Client: The site features a phenylalanine on a target strand, with a binder helix packed against it and a binder strand paired alongside. The target is a CopG family ribbon-helix-helix protein from Desulfolutivibrio, possibly just one domain of it.

Target sequence: MNAYPALFERNEKGGFVVSFPDLPGCFTEGDTEVEAMTMAVDAMDGYLGLLRSNGEDVPVPSPLSGVAVPPGGFLALVPVPGNDPEPIPVRISVSINQKLLTDIDRRAKREGMTRSGFLAAGARQLLRQLQE

Starting minibinder: MSLVEEIFKKNVPDFDDLDERYKSLIKVADRSLKENGIKPEDVLYVVIAEKGGKIYRALIVKKKN

The predicted pose of the binder on its target:
Amino acid sequence: MNAYPALFERNEKGGFVVSFPDLPGCFTEGDTEVEAMTMAVDAMDGYLGLLRSNGEDVPVPSPLSGVAVPPGGFLALVPVPGNDPEPIPVRISVSINQKLLTDIDRRAKREGMTRSGFLAAGARQLLRQLQE
Amino acid sequence: MSLVEEIFKKNVPDFDDLDERYKSLIKVADRSLKENGIKPEDVLYVVIAEKGGKIYRALIVKKKN
Repeated sequence: MNAYPALFERNEKGGFVVSFPDLPGCFTEGDTEVEAMTMAVDAMDGYLGLLRSNGEDVPVPSPLSGVAVPPGGFLALVPVPGNDPEPIPVRISVSINQKLLTDIDRRAKREGMTRSGFLAAGARQLLRQLQE
Repeated sequence: MSLVEEIFKKNVPDFDDLDERYKSLIKVADRSLKENGIKPEDVLYVVIAEKGGKIYRALIVKKKN
């Protein structure tokens, strides 16, 4: 699991502004700690996606111990979304065009993935695109 | 005018001055960008998303050297 440290600093409204020491230019805010964490995951995910789209390497996360904590604020690790650590798989049946399925299986093998892993990854990507 | 406001004015069409409620975000962003040596001319593009009067995504992407 990859995660990046984030600085949560109080704003004038009693909520938090979030910034990332390793991701300069990635900012968000929330009214509560929980909302700020939710927004931080979303903003970080978007920022990492933009770096990849520009052909840039994703920065290596800094350790929490090396990051200064502002007064009244706190640090937290913000997890990179995508991989489910302990999902309960649900068995489903689908119908897929045979030629498409062959292409899926060939590419999945090349990437070291199962058929189900490839399909899940593709579905996650499409769901993100439709959130625009 | 702050560094973040300068960046937004240059990169966001029809940008009005940021609302007072974003003052803390602007301050944090200014400090972070200055600490990393990011100048307005270094900015490739900006993404701003707003919901319910909150900026829930402000992404400032730097040009490669």

Consultant: That is the target's Phe27. All structures and outcomes here are computed predictions about the interface, not measurements. Changes are always in the binder, and each variant is compared with the parent sequence, the best design so far.

Client: Take Leu59 to Val with Lys64 to Arg. On the binder's second strand, Leu59 lies against the target's Cys26, Gly46, Tyr47 and Leu50; Lys64, in a loop, touches its Glu56.

Consultant: The variant ranks lower, and no reliable pose emerges. Valine may be too short for that hydrophobic patch, though either change could be responsible.

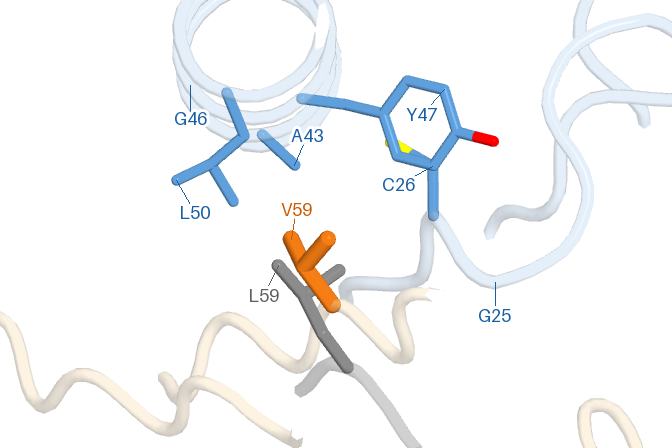
Leu59 to Val near the target's Cys26, Tyr47 and Leu50, with the old side chain gray, the new one orange and target residues blue. These views use one predicted model apiece and draw its polar contacts as dashes; a bond that most other predictions lack is treated as absent in the text.

Client: What about Ala49 to His and Val61 to Leu? Ala49, on the first strand, has no lasting target contact; Val61, on the second, meets the target's Leu50.

Consultant: The predicted effect is positive, and both carry forward. His49 stays clear of the target, while Leu61 reaches its Tyr47, Leu51 and Asn54. The longer side chain probably buries more nonpolar surface.

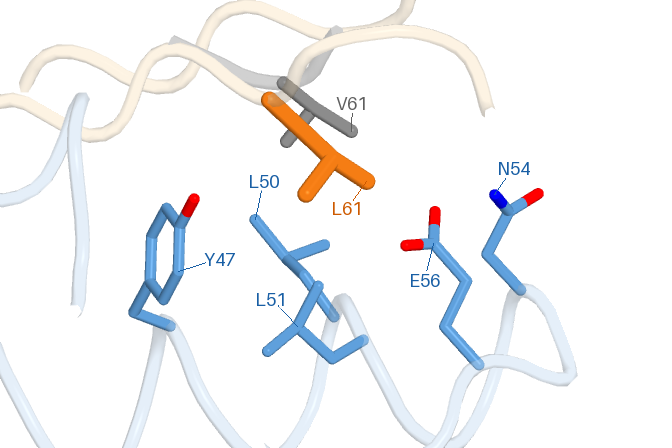
Val61 to Leu beside the target's Tyr47, Leu51 and Asn54.

Client: Ile38 to Tyr, Val47 to His and Lys54 to Arg? Loop residue Ile38 grazes the target's Pro24, first-strand Val47 grazes its Leu50, and second-strand Lys54 forms salt bridges with its Asp31 and Glu35.

Consultant: This ranks higher and becomes the parent sequence. Tyr38 settles against Pro24, His47 makes no persistent contact, and Arg54 keeps the salt bridges. Aromatic rings pack well on proline and arginine suits acidic partners, but their contributions cannot be separated.

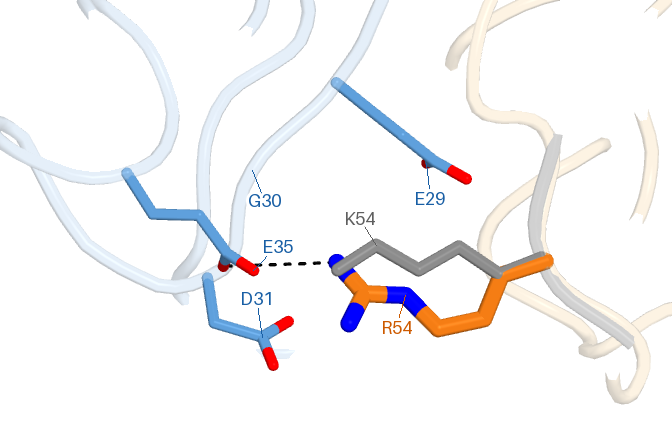
Lys54 to Arg near the target's Asp31 and Glu35, with the old binder overlaid on the new pose.

Client: On the second helix, Ser32 touches the target's Phe27 and Asn36 its Pro24. What of Ser32 to Asn with Asn36 to Arg?

Consultant: The pair is predicted to be neutral, so the parent sequence stays. Asn32 still meets Phe27, and Arg36 adds a hydrogen bond to the backbone of the target's Pro21. However, the binder's Tyr38 leaves Pro24, so gains and losses may cancel.

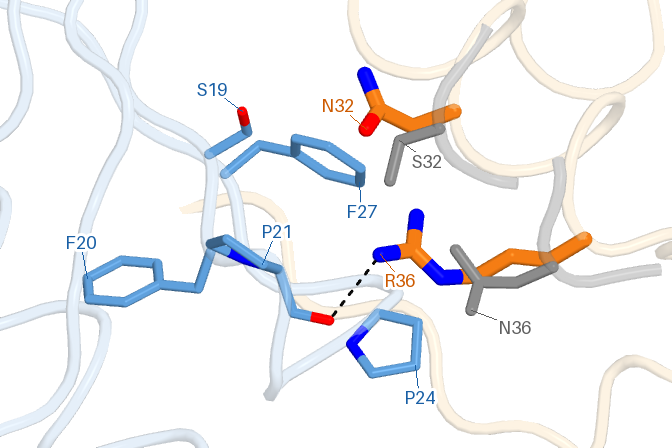
Asn36 to Arg and Ser32 to Asn near the target's Pro21, Pro24 and Phe27.

Client: Lys23 to Glu and Ala58 to Ser? Helical Lys23 has no regular target contact, while second-strand Ala58 pairs backbone to backbone with the target's Phe27.

Consultant: These are predicted to be severely damaging and are dropped. Glu23 makes no lasting contact, and Ser58 hydrogen-bonds to the target's Thr28. The pose shifts, with the binder's Leu59 now pairing with Phe27. That slipped strand register may explain the loss, although the charge reversal could also matter.

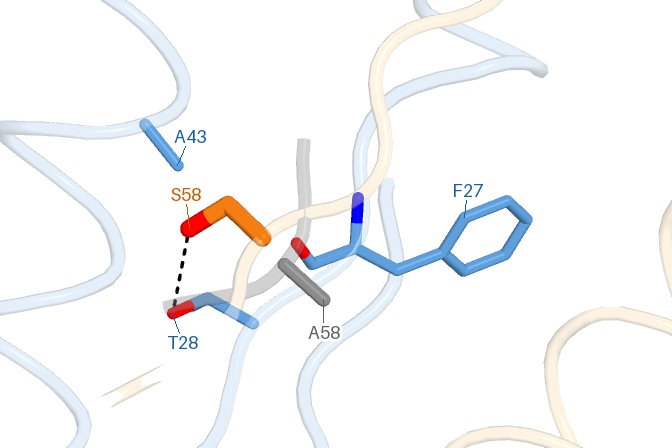
Ala58 to Ser near the target's Phe27 and Thr28, with the old binder overlaid on the new pose.

Client: And Asn36 to Asp with Ala58 to Gly, at those same contacts with the target's Pro24 and Phe27?

Consultant: The variant ranks far lower. Both contacts survive, so they don't explain it. Glycine may loosen the strand, or aspartate may be unwelcome on this acidic target.

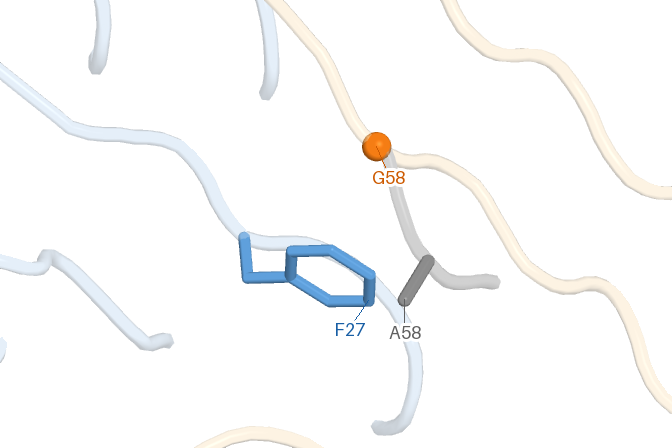
Ala58 to Gly beside the target's Phe27.

Client: Tyr45 to Lys and Lys62 to Phe? First-strand Tyr45 rests on the target's Leu50, and second-strand Lys62 brushes its Glu56.

Consultant: Together they are predicted to be beneficial, and both are kept. Lys45 still lies along Leu50, as lysine's nonpolar stem allows, and Phe62 only skims the target's Pro24, Gly25 and Glu56. The binder's Leu61 trades Tyr47 for Leu50, which Leu59 releases. No clear cause stands out.

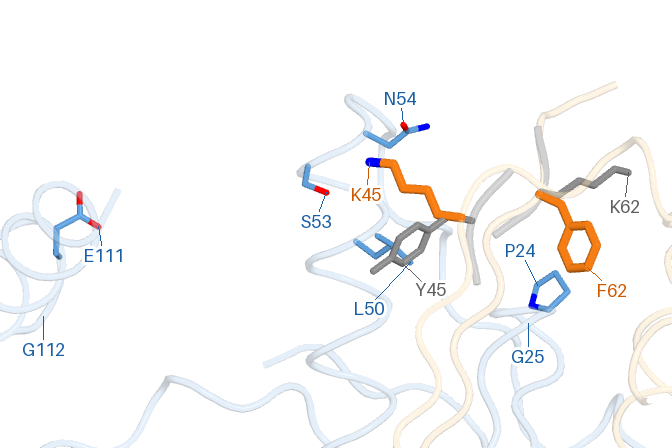
Tyr45 to Lys and Lys62 to Phe near the target's Pro24, Gly25 and Leu50.

Client: Ala58 to Tyr and Leu61 to Phe? Ala58 pairs with the target's Phe27, and Leu61 covers its Leu50, Leu51 and Asn54.

Consultant: The predicted effect is negative. Tyr58 keeps the backbone pairing and presses on the target's Phe27 and Thr28, while Phe61 exchanges Asn54 for Tyr47. The binder's Arg54 loses its salt bridge to Asp31. The added bulk may disturb the fit.

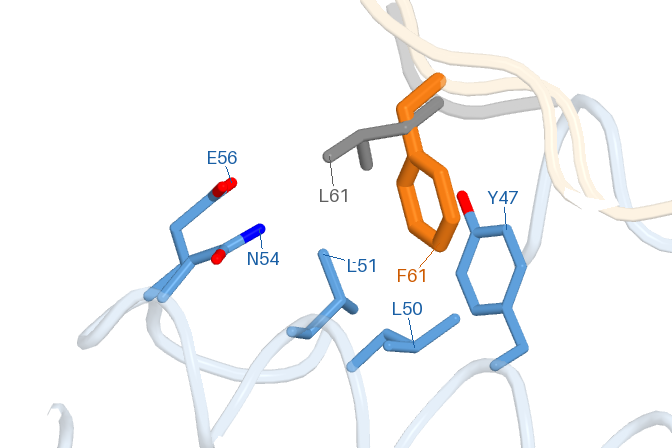
Leu61 to Phe among the target's Tyr47, Leu50 and Leu51.

Client: Val28 to Lys with Arg57 to Leu? Helical Val28 contacts the target's Glu9 and Val17; second-strand Arg57 touches its Ala43 and forms a salt bridge with its Asp42.

Consultant: This variant is predicted to bind much more weakly. Lys28 touches the same residues without forming a salt bridge, and Leu57 retains only Ala43. A charge crowded against Val17 could be costly, as could losing a polar side chain at 57.

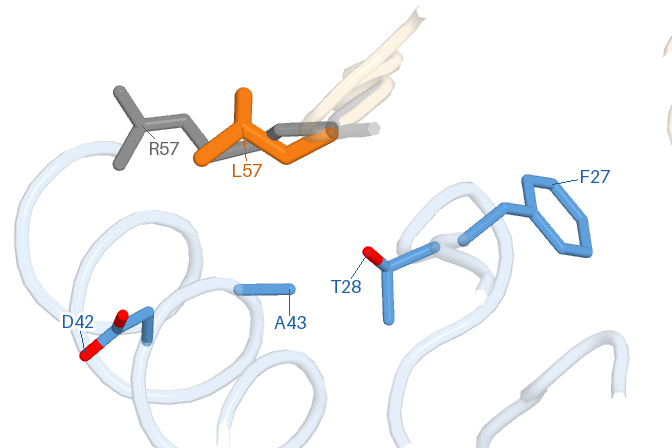
Arg57 to Leu near the target's Asp42 and Ala43.

Client: Leu25 to Ile with Asn36 to Arg? On the second helix, Leu25 sits against the target's Val17 and Glu29, and Asn36 against its Pro24.

Consultant: The pair is predicted to be advantageous and joins the parent sequence. Ile25 keeps those neighbors, and Arg36 again bonds to the target's Pro21 backbone while the binder's Tyr38 leaves Pro24. Since Arg36 was neutral alongside Asn32, either isoleucine fits better or Asn32 masked a benefit.

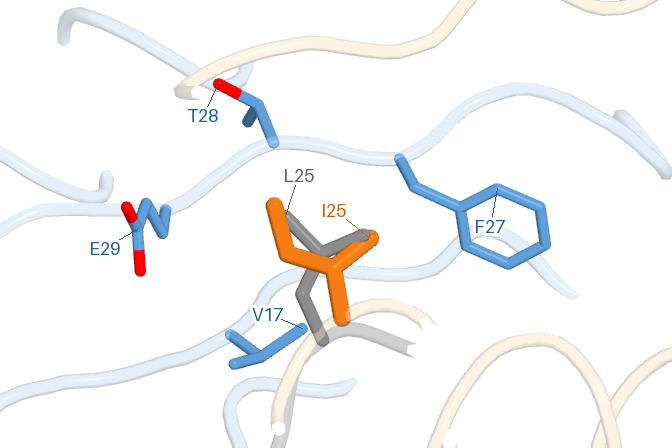
Leu25 to Ile beside the target's Val17 and Glu29.

Client: Asp17 to Pro and Arg57 to Thr? Asp17 is in a loop without stable target contact; Arg57 now lies against the target's Thr28, Asp42 and Ala43.

Consultant: They are predicted to be tolerated, with no gain, so neither is adopted. Pro17 stays off the interface. Thr57 gives up Asp42 but keeps Ala43 and hydrogen-bonds to Thr28, which may compensate.

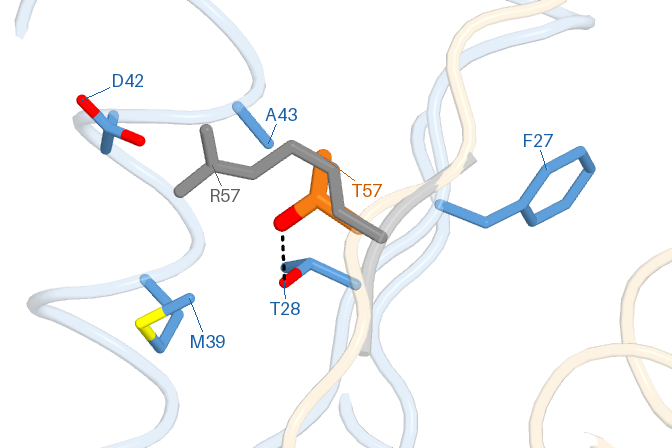
Arg57 to Thr near the target's Thr28, Asp42 and Ala43.

Client: Suppose Arg57 to Thr comes with Arg54 to Lys instead. Arg54 currently forms salt bridges with the target's Glu29 and Asp31.

Consultant: That ranks lower. Thr57 bonds to Thr28 as before, but Lys54 only grazes Glu29. Losing those salt bridges may be the cost, even though the binder's Arg21 picks them up.

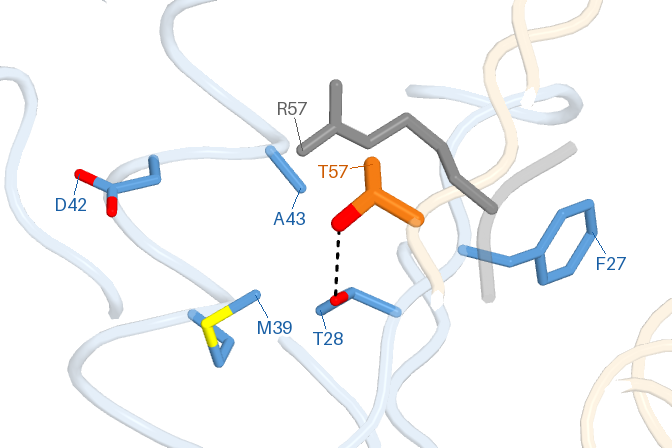
Arg57 to Thr beside the target's Thr28, Met39 and Ala43.

Client: What about combining Asp17 to Pro, Arg54 to Lys and Arg57 to Thr, from the same starting contacts?

Consultant: This ranks level with the parent sequence, which stays. Lys54 now holds a salt bridge to the target's Asp31, and Thr57 still bonds to its Thr28. Only Pro17 distinguishes this from the previous variant, so it appears to help indirectly, perhaps by stiffening its loop.

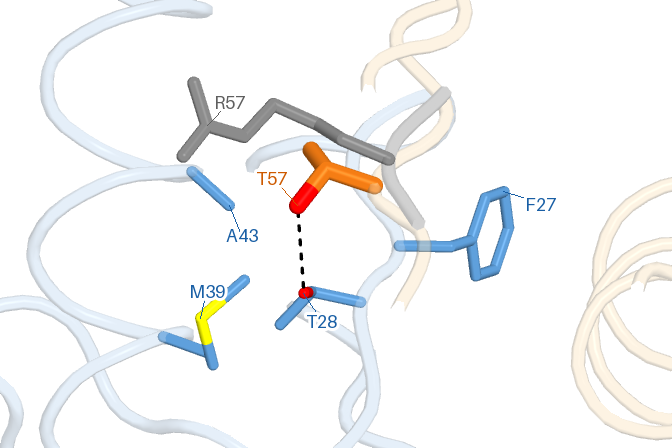
Arg57 to Thr near the target's Thr28 and Ala43, with the old binder overlaid on the new pose.

Client: Ile48 to Thr with Arg57 to Thr? First-strand Ile48 has no sustained target contact, and Arg57 touches the target's Thr28, Asp42 and Ala43.

Consultant: This is predicted to be deleterious. Thr48 stays away from the target, and Thr57 keeps only Thr28. Ile48 may support the binder's fold, or Thr57 may carry a cost that Pro17 offset.

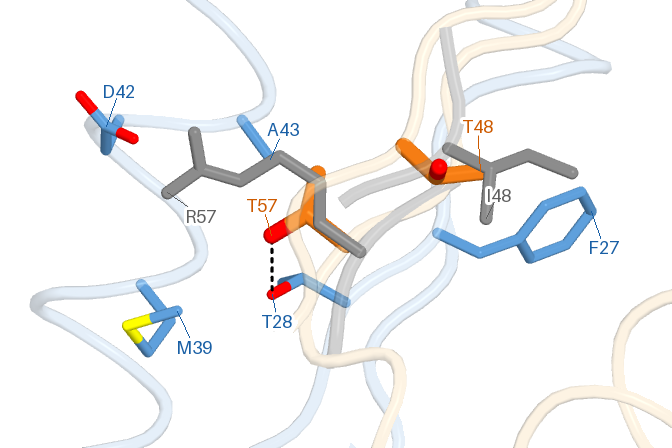
Arg57 to Thr and Ile48 to Thr, with the target's Thr28, Asp42 and Ala43.

Client: Ile25 to Arg, Arg36 to Asn and Lys45 to Arg? Ile25 touches the target's Val17 and Glu29, Arg36 its Pro21 and Pro24, and Lys45 its Leu50 and Ser53.

Consultant: The predicted effect is strongly negative. Arg25 gains salt bridges to the target's Glu29 and Asp31, Asn36 loses the Pro21 bond and scarcely reaches Pro24, and Arg45 keeps lysine's contacts. The new salt bridges may not repay the cost of a bulky charge over Val17, though the other changes could share the blame.

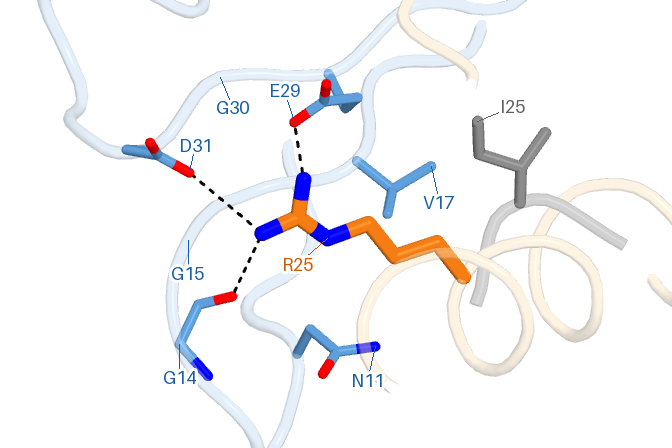
Ile25 to Arg near the target's Val17, Glu29 and Asp31.

Client: Arg57 to Gln, Leu59 to Tyr and Leu61 to Met? Arg57 meets the target's Thr28, Asp42 and Ala43; Leu59 its Cys26, Ala43, Gly46 and Tyr47; and Leu61 its Leu50, Leu51 and Asn54.

Consultant: The variant is predicted to bind more weakly. Gln57 hydrogen-bonds to Asp42, Tyr59 adds Leu50 and a bond to the Ala43 backbone, and Met61 touches Tyr47 and Leu51. The new bonds don't account for the decline; leucines may simply fit this surface better.

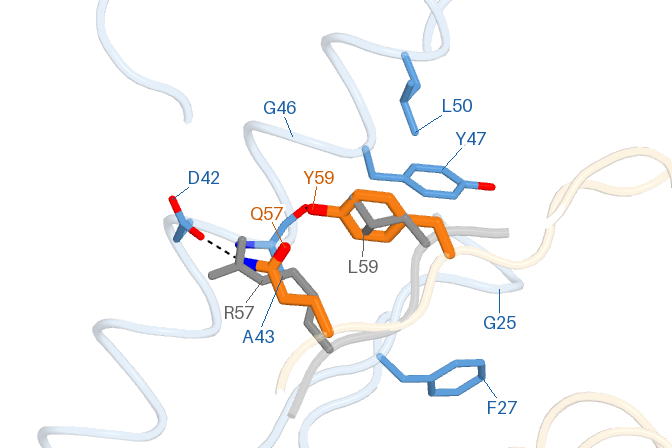
Leu59 to Tyr and Arg57 to Gln near the target's Asp42, Ala43 and Tyr47.

Client: Which design comes out best?

Consultant: The parent sequence carrying Ile25, Arg36, Tyr38, Lys45, His47, His49, Arg54, Leu61 and Phe62. It ranks far higher than the start, with a confidently predicted interface.

Final sequence: MSLVEEIFKKNVPDFDDLDERYKSIIKVADRSLKERGYKPEDVLKVHIHEKGGRIYRALILFKKN

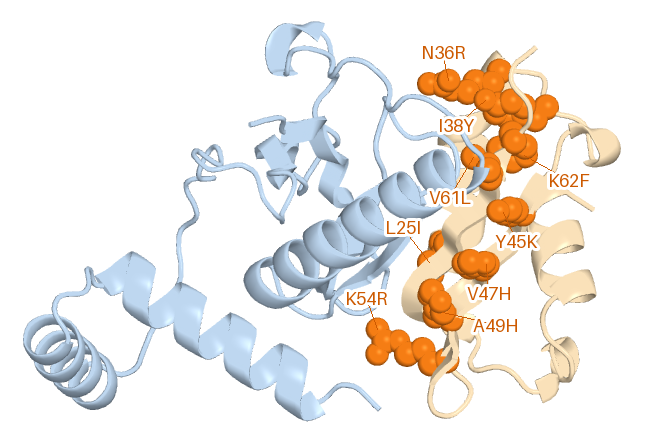
The final complex, with the target pale blue, the binder pale orange and side chains differing from the start as orange spheres.

Client: So what does this target want from a binder?

Consultant: The predictions favor a strand whose Tyr56, Ala58 and Ile60 pair through their backbones with the target from Gly25 to Glu29. They favor alanine at 58 and leucines at 59 and 61, against the helix bearing the target's Tyr47 and Leu50. On the binder's helix, compact hydrophobic residues at 25 and 28 cover the target's Val17, while Ala29, Ser32 and Leu33 surround its Phe27.

Around that core, they favor long basic side chains: Arg31 by the target's Glu9, Arg36 by its Pro21, Lys45 by its Ser53, Arg54 by its Glu29 and Asp31, and Arg57 by its Asp42, though threonine can serve at 57 alongside Pro17. Since changes came in groups, individual warnings are tentative, but the predictions argue against charges at 25 or 28, serine, glycine or tyrosine at 58, valine at 59, and aromatic rings at 59 or 61.